The target is a type II toxin-antitoxin system VapC family toxin from Cyanophyceae, or possibly one domain of it.

Target sequence: MNGSVYIETSIFGHLTARPTDNLIVAANIKITQDWWNEHSSSFTLYASEIVEDEAAKGDPIIAAQRLNLLQSLMLLELTEDAFELSQAFLTQSNLPLKASNDALHMALATVYNLDYLLTWNCKHMANAQIHGSSGIVMQIINLK

Starting antibody Fv, with heavy (H:) and light (L:) chains each numbered sequentially: VH: QVQLVQSGGGVVQPGRSLKLSCLASGYNITSSPMNWVKQRPGRGLEWIGRIRPRTDITHYNQDFKDRFTISRDKSKNTLYLQMNSLRPEDTAVYYCARRRANSLDDWGQGTLVTVSS VL: DIQMTQSPSTLSASVGDRVTITCKASENIDDDLSWYQQKPGKAPKLLIYGDNYLQTGVPSRFSGSGSGTDFTLTISSLQPDDFATYYCGQDDSRYGTFGQGTKVEVK

Co-folded model of the target and the binder:
Amino acid sequence: MNGSVYIETSIFGHLTARPTDNLIVAANIKITQDWWNEHSSSFTLYASEIVEDEAAKGDPIIAAQRLNLLQSLMLLELTEDAFELSQAFLTQSNLPLKASNDALHMALATVYNLDYLLTWNCKHMANAQIHGSSGIVMQIINLK
Amino acid sequence: QVQLVQSGGGVVQPGRSLKLSCLASGYNITSSPMNWVKQRPGRGLEWIGRIRPRTDITHYNQDFKDRFTISRDKSKNTLYLQMNSLRPEDTAVYYCARRRANSLDDWGQGTLVTVSS
Amino acid sequence: DIQMTQSPSTLSASVGDRVTITCKASENIDDDLSWYQQKPGKAPKLLIYGDNYLQTGVPSRFSGSGSGTDFTLTISSLQPDDFATYYCGQDDSRYGTFGQGTKVEVK
């Protein structure tokens, strides 16, 4: 096993996305599918209560697809420690208030000592890596 | 189409226990988080706790976490609330409810519990 | 815990009136605010979820607005069926909380 990975909700969005004529979006979908199909089994995969709640939103049919993929992952509990750390992240990282779930994802991965965080939401979760950037890039964030 | 039918209420003395039931039809209780909500006579709604559909992770309002336990029987498609060490202030109607998209979109009819000596 | 404060506690109104109920969260909850209607002797009924989405079967005279911490339920033209108690609620994946309720009663 190559370590532990927290799978953030945007990954499931890309895994269940419909085909599109937008080449950039199509490439991002393909990158996500390739990683999932070719590399994910090499890692111990985790999601969380936050991922489950986010995956359940929107169109019920599409949400069911995301929730079905989630069934094979271990689900981390949102503990008091994780919540408190997320509040510290919001304060220290100067994240906007509407990024509170993003802070929770990072806090969960940190509290449970996971090795990596996989996400398309690089704007809020990898500030140093996306500083001044308008693009979103799938990232494996090394937490150690 | 979705329906939650509650049972198990009644009159009990302080210090006793009671187990409430909530039978789901029209969906599997393992497909959505399930919740319990308390409402004292003439008062507002008070969230008790929730159980996750797949992993049995539970969260409780701290006022109840030492005395109340949420559980389920997947084979009977039934949600439970075990209430221990009952007090007069536990006199209330208790609702089960399904959580979807961070809201409670289907509610049981409510079960009256009366705690008196 | 996130606290939800509704106002007013009681509101007297007539059929045809525009009714506005407010709900304030102690912390940002984005748009994860729900509104519930409850009539005496009955279970609460979901009206609006995600701040401004109408639940199936709810009349279009009901609407929600707001974001972050300040939210509003509006009934554009009150009907006899709308005399009830209204609750806002939120659920942050850890704990749920409700406002204290607003009773809308006949003037």

All structures and binding effects described here are computed predictions, not measurements.

## Mutant 1: H:54

Due to R to W at position H:54, the predicted interaction is severely undermined. In the parent, the starting design, this CDR-H2 arginine hydrogen-bonds to the backbone of target Q71 and L73 and rests against Q71. With tryptophan, no reliable complex emerges. A rigid ring probably cannot replace a flexible side chain that offers several donors to backbone carbonyls.

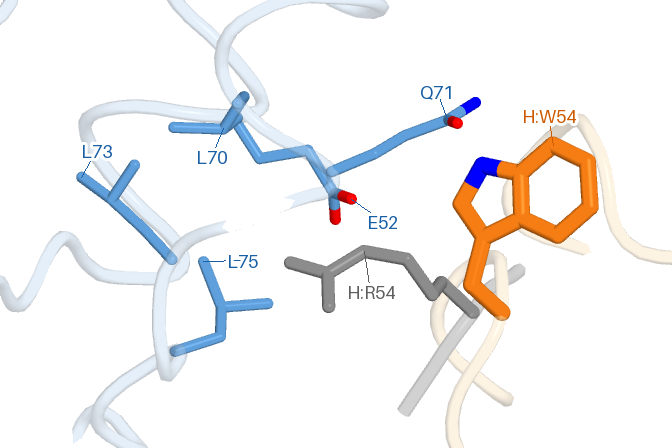
R to W at H:54, overlaid on the parent's pose near target Q71 and L73, with the old side chain gray, the new one orange and target residues blue. Here and below, any dashes link polar atoms that lie close in one sampled model; the description keeps to bonds found in a majority of the models.

## Mutant 2: L:95

Y to G at position L:95 leaves the antibody a weaker predicted binder. The CDR-L3 tyrosine hydrogen-bonds to target E80, whereas glycine makes no lasting contact. Neighboring L:R94 also loses its salt bridge to E80, suggesting that removing the ring loosens the loop.

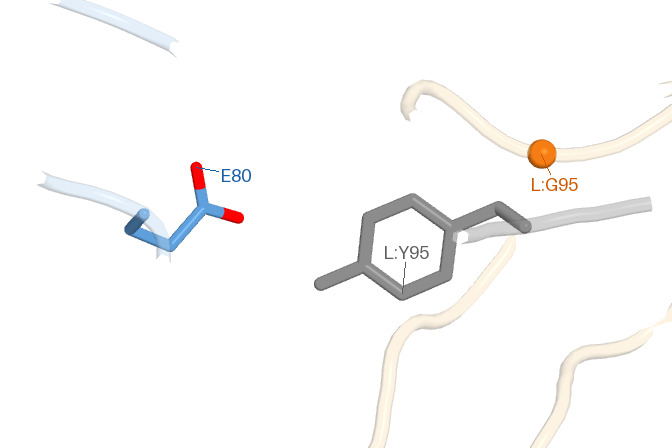
Y to G at L:95, beside target E80.

## Mutant 3: H:54

The R to M mutation at position H:54 is predicted to reduce affinity sharply. Again the complex cannot be placed with confidence. Methionine is long and flexible, but its side chain cannot donate hydrogen bonds to the backbone of target Q71 and L73. Together with tryptophan, it suggests that arginine's charged tip matters more than its bulk.

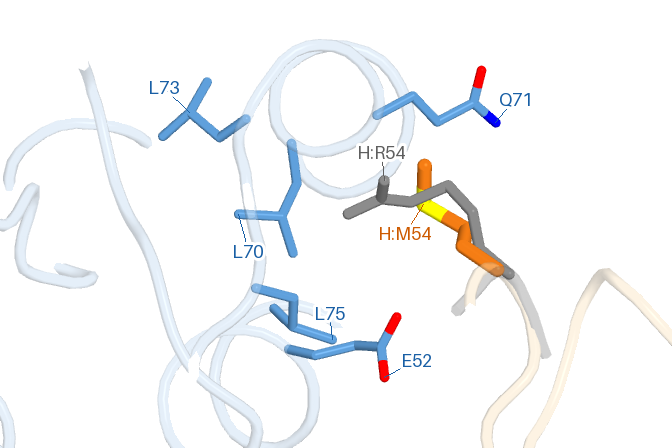
R to M at H:54, overlaid on the parent's pose near target Q71 and L73.

## Mutant 4: H:52

With R to P at position H:52, modelled binding comes out weaker than for the parent. This CDR-H2 arginine forms salt bridges with target E49, E52 and D53, an acidic patch on a helix. Proline instead lies against target E77. Elsewhere, H:A101 meets target A56 and L:Y49 hydrogen-bonds to the backbone of target G58, but these gains apparently cannot repay the lost charge pairing.

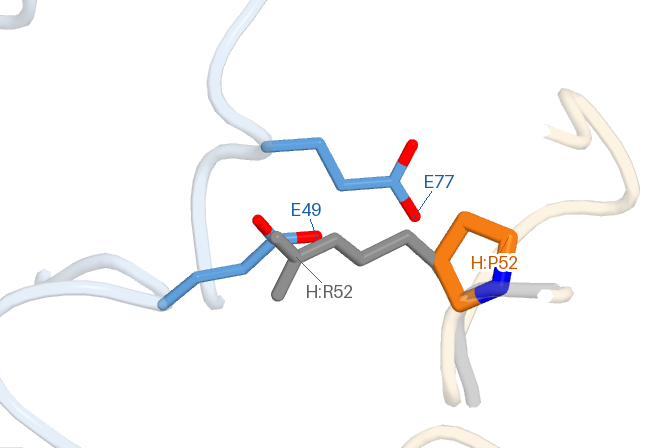
R to P at H:52 near target E49 and E77, with the parent overlaid on the mutant's pose.

## Mutant 5: H:57

Due to I to P at position H:57, the computed interaction is weakened. Isoleucine, also in CDR-H2, sits against target E49 and E77, and proline keeps neither contact steadily. Its ring may reach too little or bend the loop unfavorably.

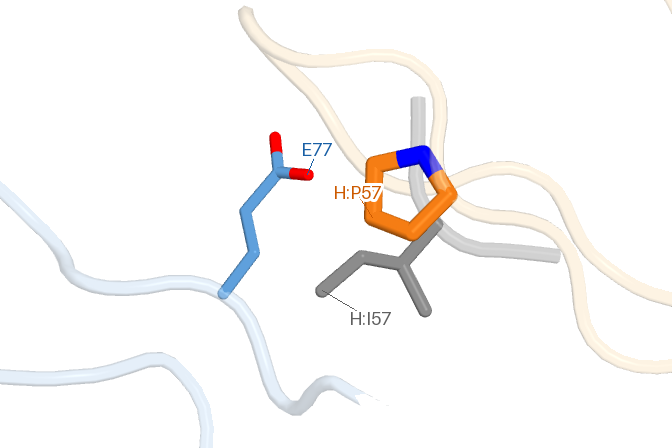
I to P at H:57 near target E77, with the parent overlaid on the mutant's pose.

## Mutant 6: H:57

I to N at position H:57 makes the antibody a stronger predicted binder. Asparagine preserves the packing against target E49 and E77 and adds a hydrogen bond to E49. H:T55 now also touches and hydrogen-bonds to E49, while H:R52 trades its salt bridge with that residue for a bond to its backbone. An amide seems to suit these acidic surroundings better than a hydrocarbon. This mutant becomes the parent.

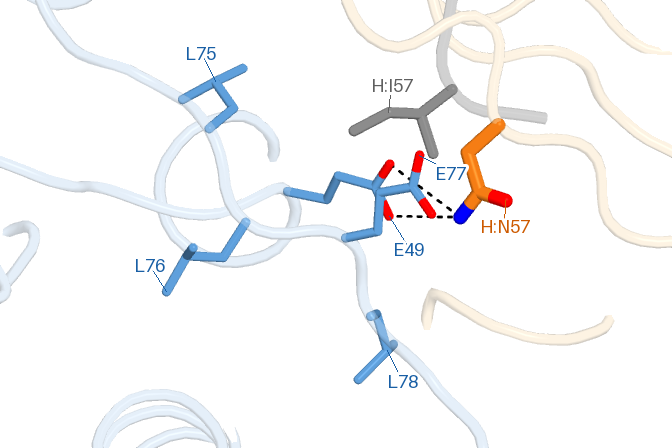
I to N at H:57, beside target E49 and E77.

## Mutant 7: H:102

The N to L mutation at position H:102 is predicted to enhance affinity. In CDR-H3, asparagine only grazes target D53 and K57, while leucine settles against both. Charged residues have nonpolar stems, which leucine plausibly covers. The gain comes despite lost packing of H:P53, H:T55 and H:A101 on target E52, E49 and K57, respectively. The mutation is carried forward.

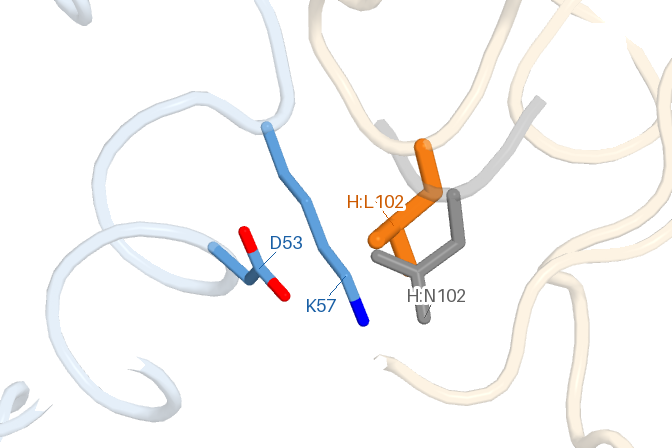
N to L at H:102, beside target D53 and K57.

## Mutant 8: H:101

With A to G at position H:101, predicted binding comes out stronger than for the parent. Both residues merely brush target A56 and K57, so local contacts do not explain the result. Over in CDR-H2, H:T55 gains packing against target E49 and E77, perhaps because a more flexible CDR-H3 lets the antibody settle differently. Glycine joins the parent.

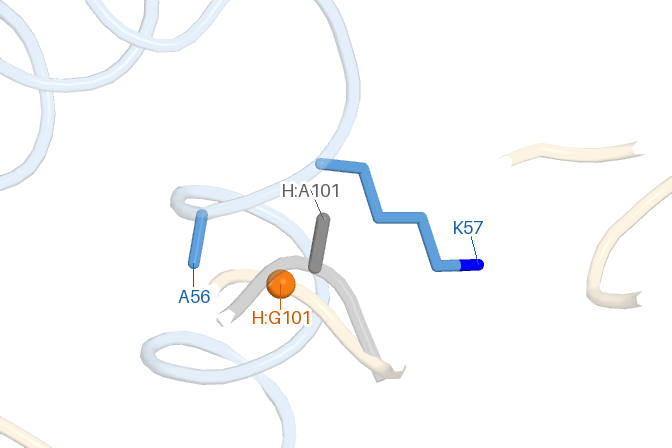
A to G at H:101, near target A56 and K57.

## Mutant 9: L:94

Due to R to S at position L:94, the modelled interaction is undermined. This CDR-L3 arginine lies against target L78 and F83 and forms a salt bridge with E80. Serine retains only a faint touch on L78. The site appears to use both arginine's length and its charge, although this mutant cannot separate the two.

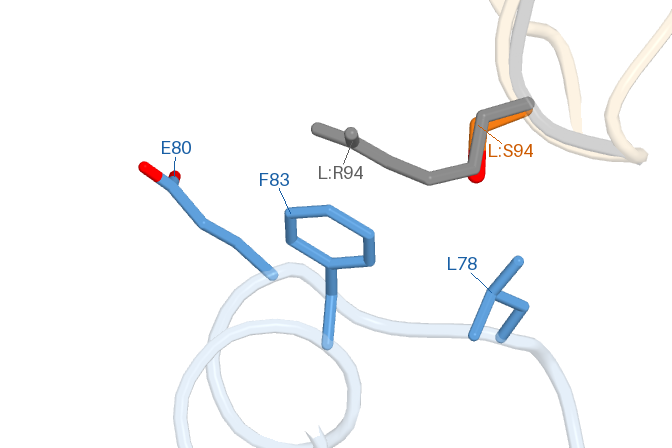
R to S at L:94, near target L78, E80 and F83.

## Mutant 10: H:52

R to S at position H:52 leaves a much weaker predicted binder. In the current parent, arginine pairs with target E49, E52 and D53 and also bonds to the E49 backbone. Serine manages only a hydrogen bond to E49, and H:T55 loses its hold on target E49 and E77. Arginine thus seems to support its neighbors' contacts as well as its own.

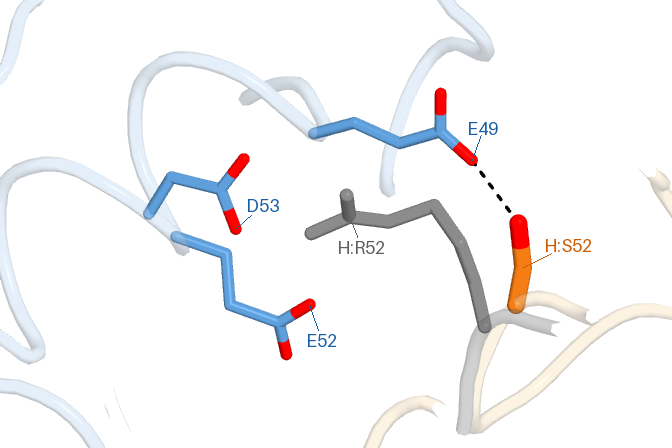
R to S at H:52, facing target E49, E52 and D53.

## Mutant 11: H:52

The R to D mutation at position H:52 is predicted to lower affinity greatly. No dependable pose is found. Aspartate cannot reproduce the salt bridges to target E49, E52 and D53, and its negative charge would be expected to repel them.

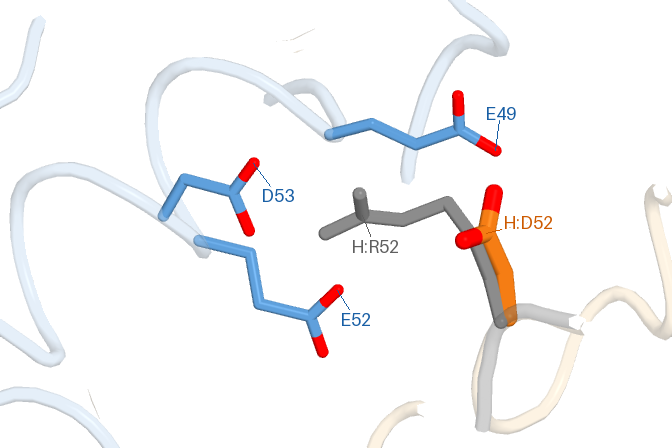
R to D at H:52, overlaid on the parent's pose near target E49, E52 and D53.

## Mutant 12: H:52

With R to N at position H:52, computed binding comes out weaker than for the parent. Asparagine hydrogen-bonds to target E52, and H:H59 gains a bond to target E49. However, the salt bridges disappear, as do the contacts of H:T55 with target E49 and E77. Every replacement tried here removes the positive charge, which is the likeliest common cause of their decline.

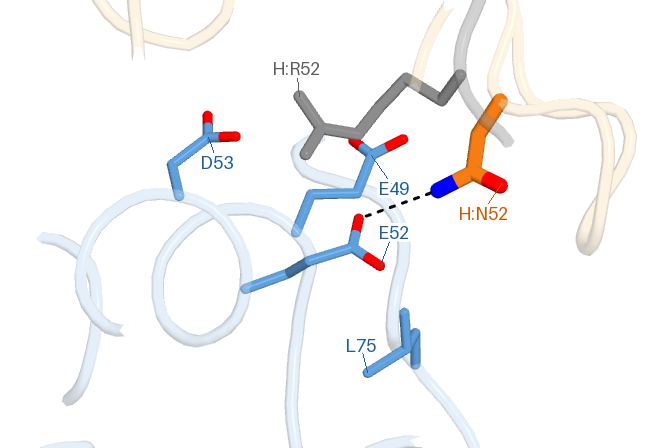
R to N at H:52, facing target E49, E52 and D53.

## Mutant 13: L:95

After Y to F at position L:95, the predicted interaction is essentially undisturbed. In this parent, tyrosine hardly reaches target E80, and phenylalanine has no persistent contact, so the hydroxyl seems dispensable. The earlier glycine result hints that the ring supports the loop, though that mutant had a different parent. Tyrosine stays.

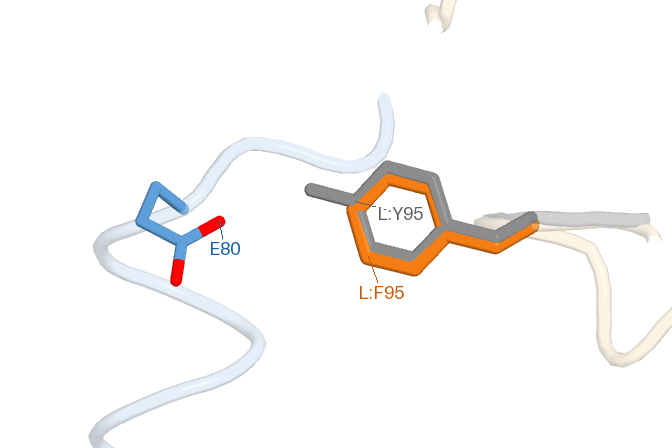
Y to F at L:95, near target E80.

## Mutant 14: L:93

S to D at position L:93 leaves the antibody a far weaker predicted binder. The CDR-L3 serine hydrogen-bonds to target D53. Aspartate rests against target I50 but brings its negative charge close to D53. H:R52 also loses its salt bridge to target E49, and H:T55 and H:N57 no longer pack against that residue. Repulsion probably disturbs the fit across the acidic patch.

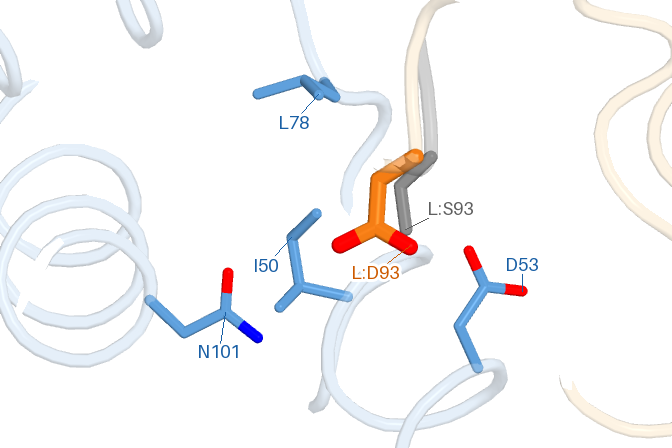
S to D at L:93, near target I50 and D53.

## The resulting design

The best design is mutant 8, which combines I to N at H:57, N to L at H:102 and A to G at H:101. It is predicted to bind far better than the starting antibody, with a confidently modelled interface.

Final sequence: VH: QVQLVQSGGGVVQPGRSLKLSCLASGYNITSSPMNWVKQRPGRGLEWIGRIRPRTDNTHYNQDFKDRFTISRDKSKNTLYLQMNSLRPEDTAVYYCARRRGLSLDDWGQGTLVTVSS VL: DIQMTQSPSTLSASVGDRVTITCKASENIDDDLSWYQQKPGKAPKLLIYGDNYLQTGVPSRFSGSGSGTDFTLTISSLQPDDFATYYCGQDDSRYGTFGQGTKVEVK

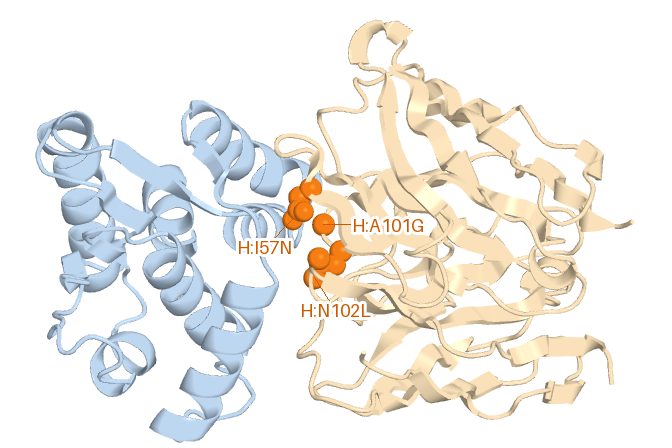
The final complex, with the target pale blue, the antibody pale orange and side chains that differ from the start as orange spheres.

## What this target wants

The predictions favor positive charge and hydrogen-bond donors facing the target's acidic helix. Arginine at H:52 engages target E49, E52 and D53, supported by H:T55 and asparagine at H:57 on E49, and by a small neutral donor, L:S93, on D53. Arginine is also favored at H:54, for the target backbone at L70, Q71 and L73, and at L:94, for target L78, E80 and F83. The modelled salt bridges from H:R99 to target D53 and L:D32 to target K57 remain untested by mutation.

In CDR-H3, the models prefer leucine at H:102 against target D53 and K57, with glycine at H:101. Either tyrosine or phenylalanine serves at L:95. The predictions argue against acidic residues at H:52 or L:93, proline at H:57, glycine at L:95, and giving up the arginines at H:52, H:54 or L:94.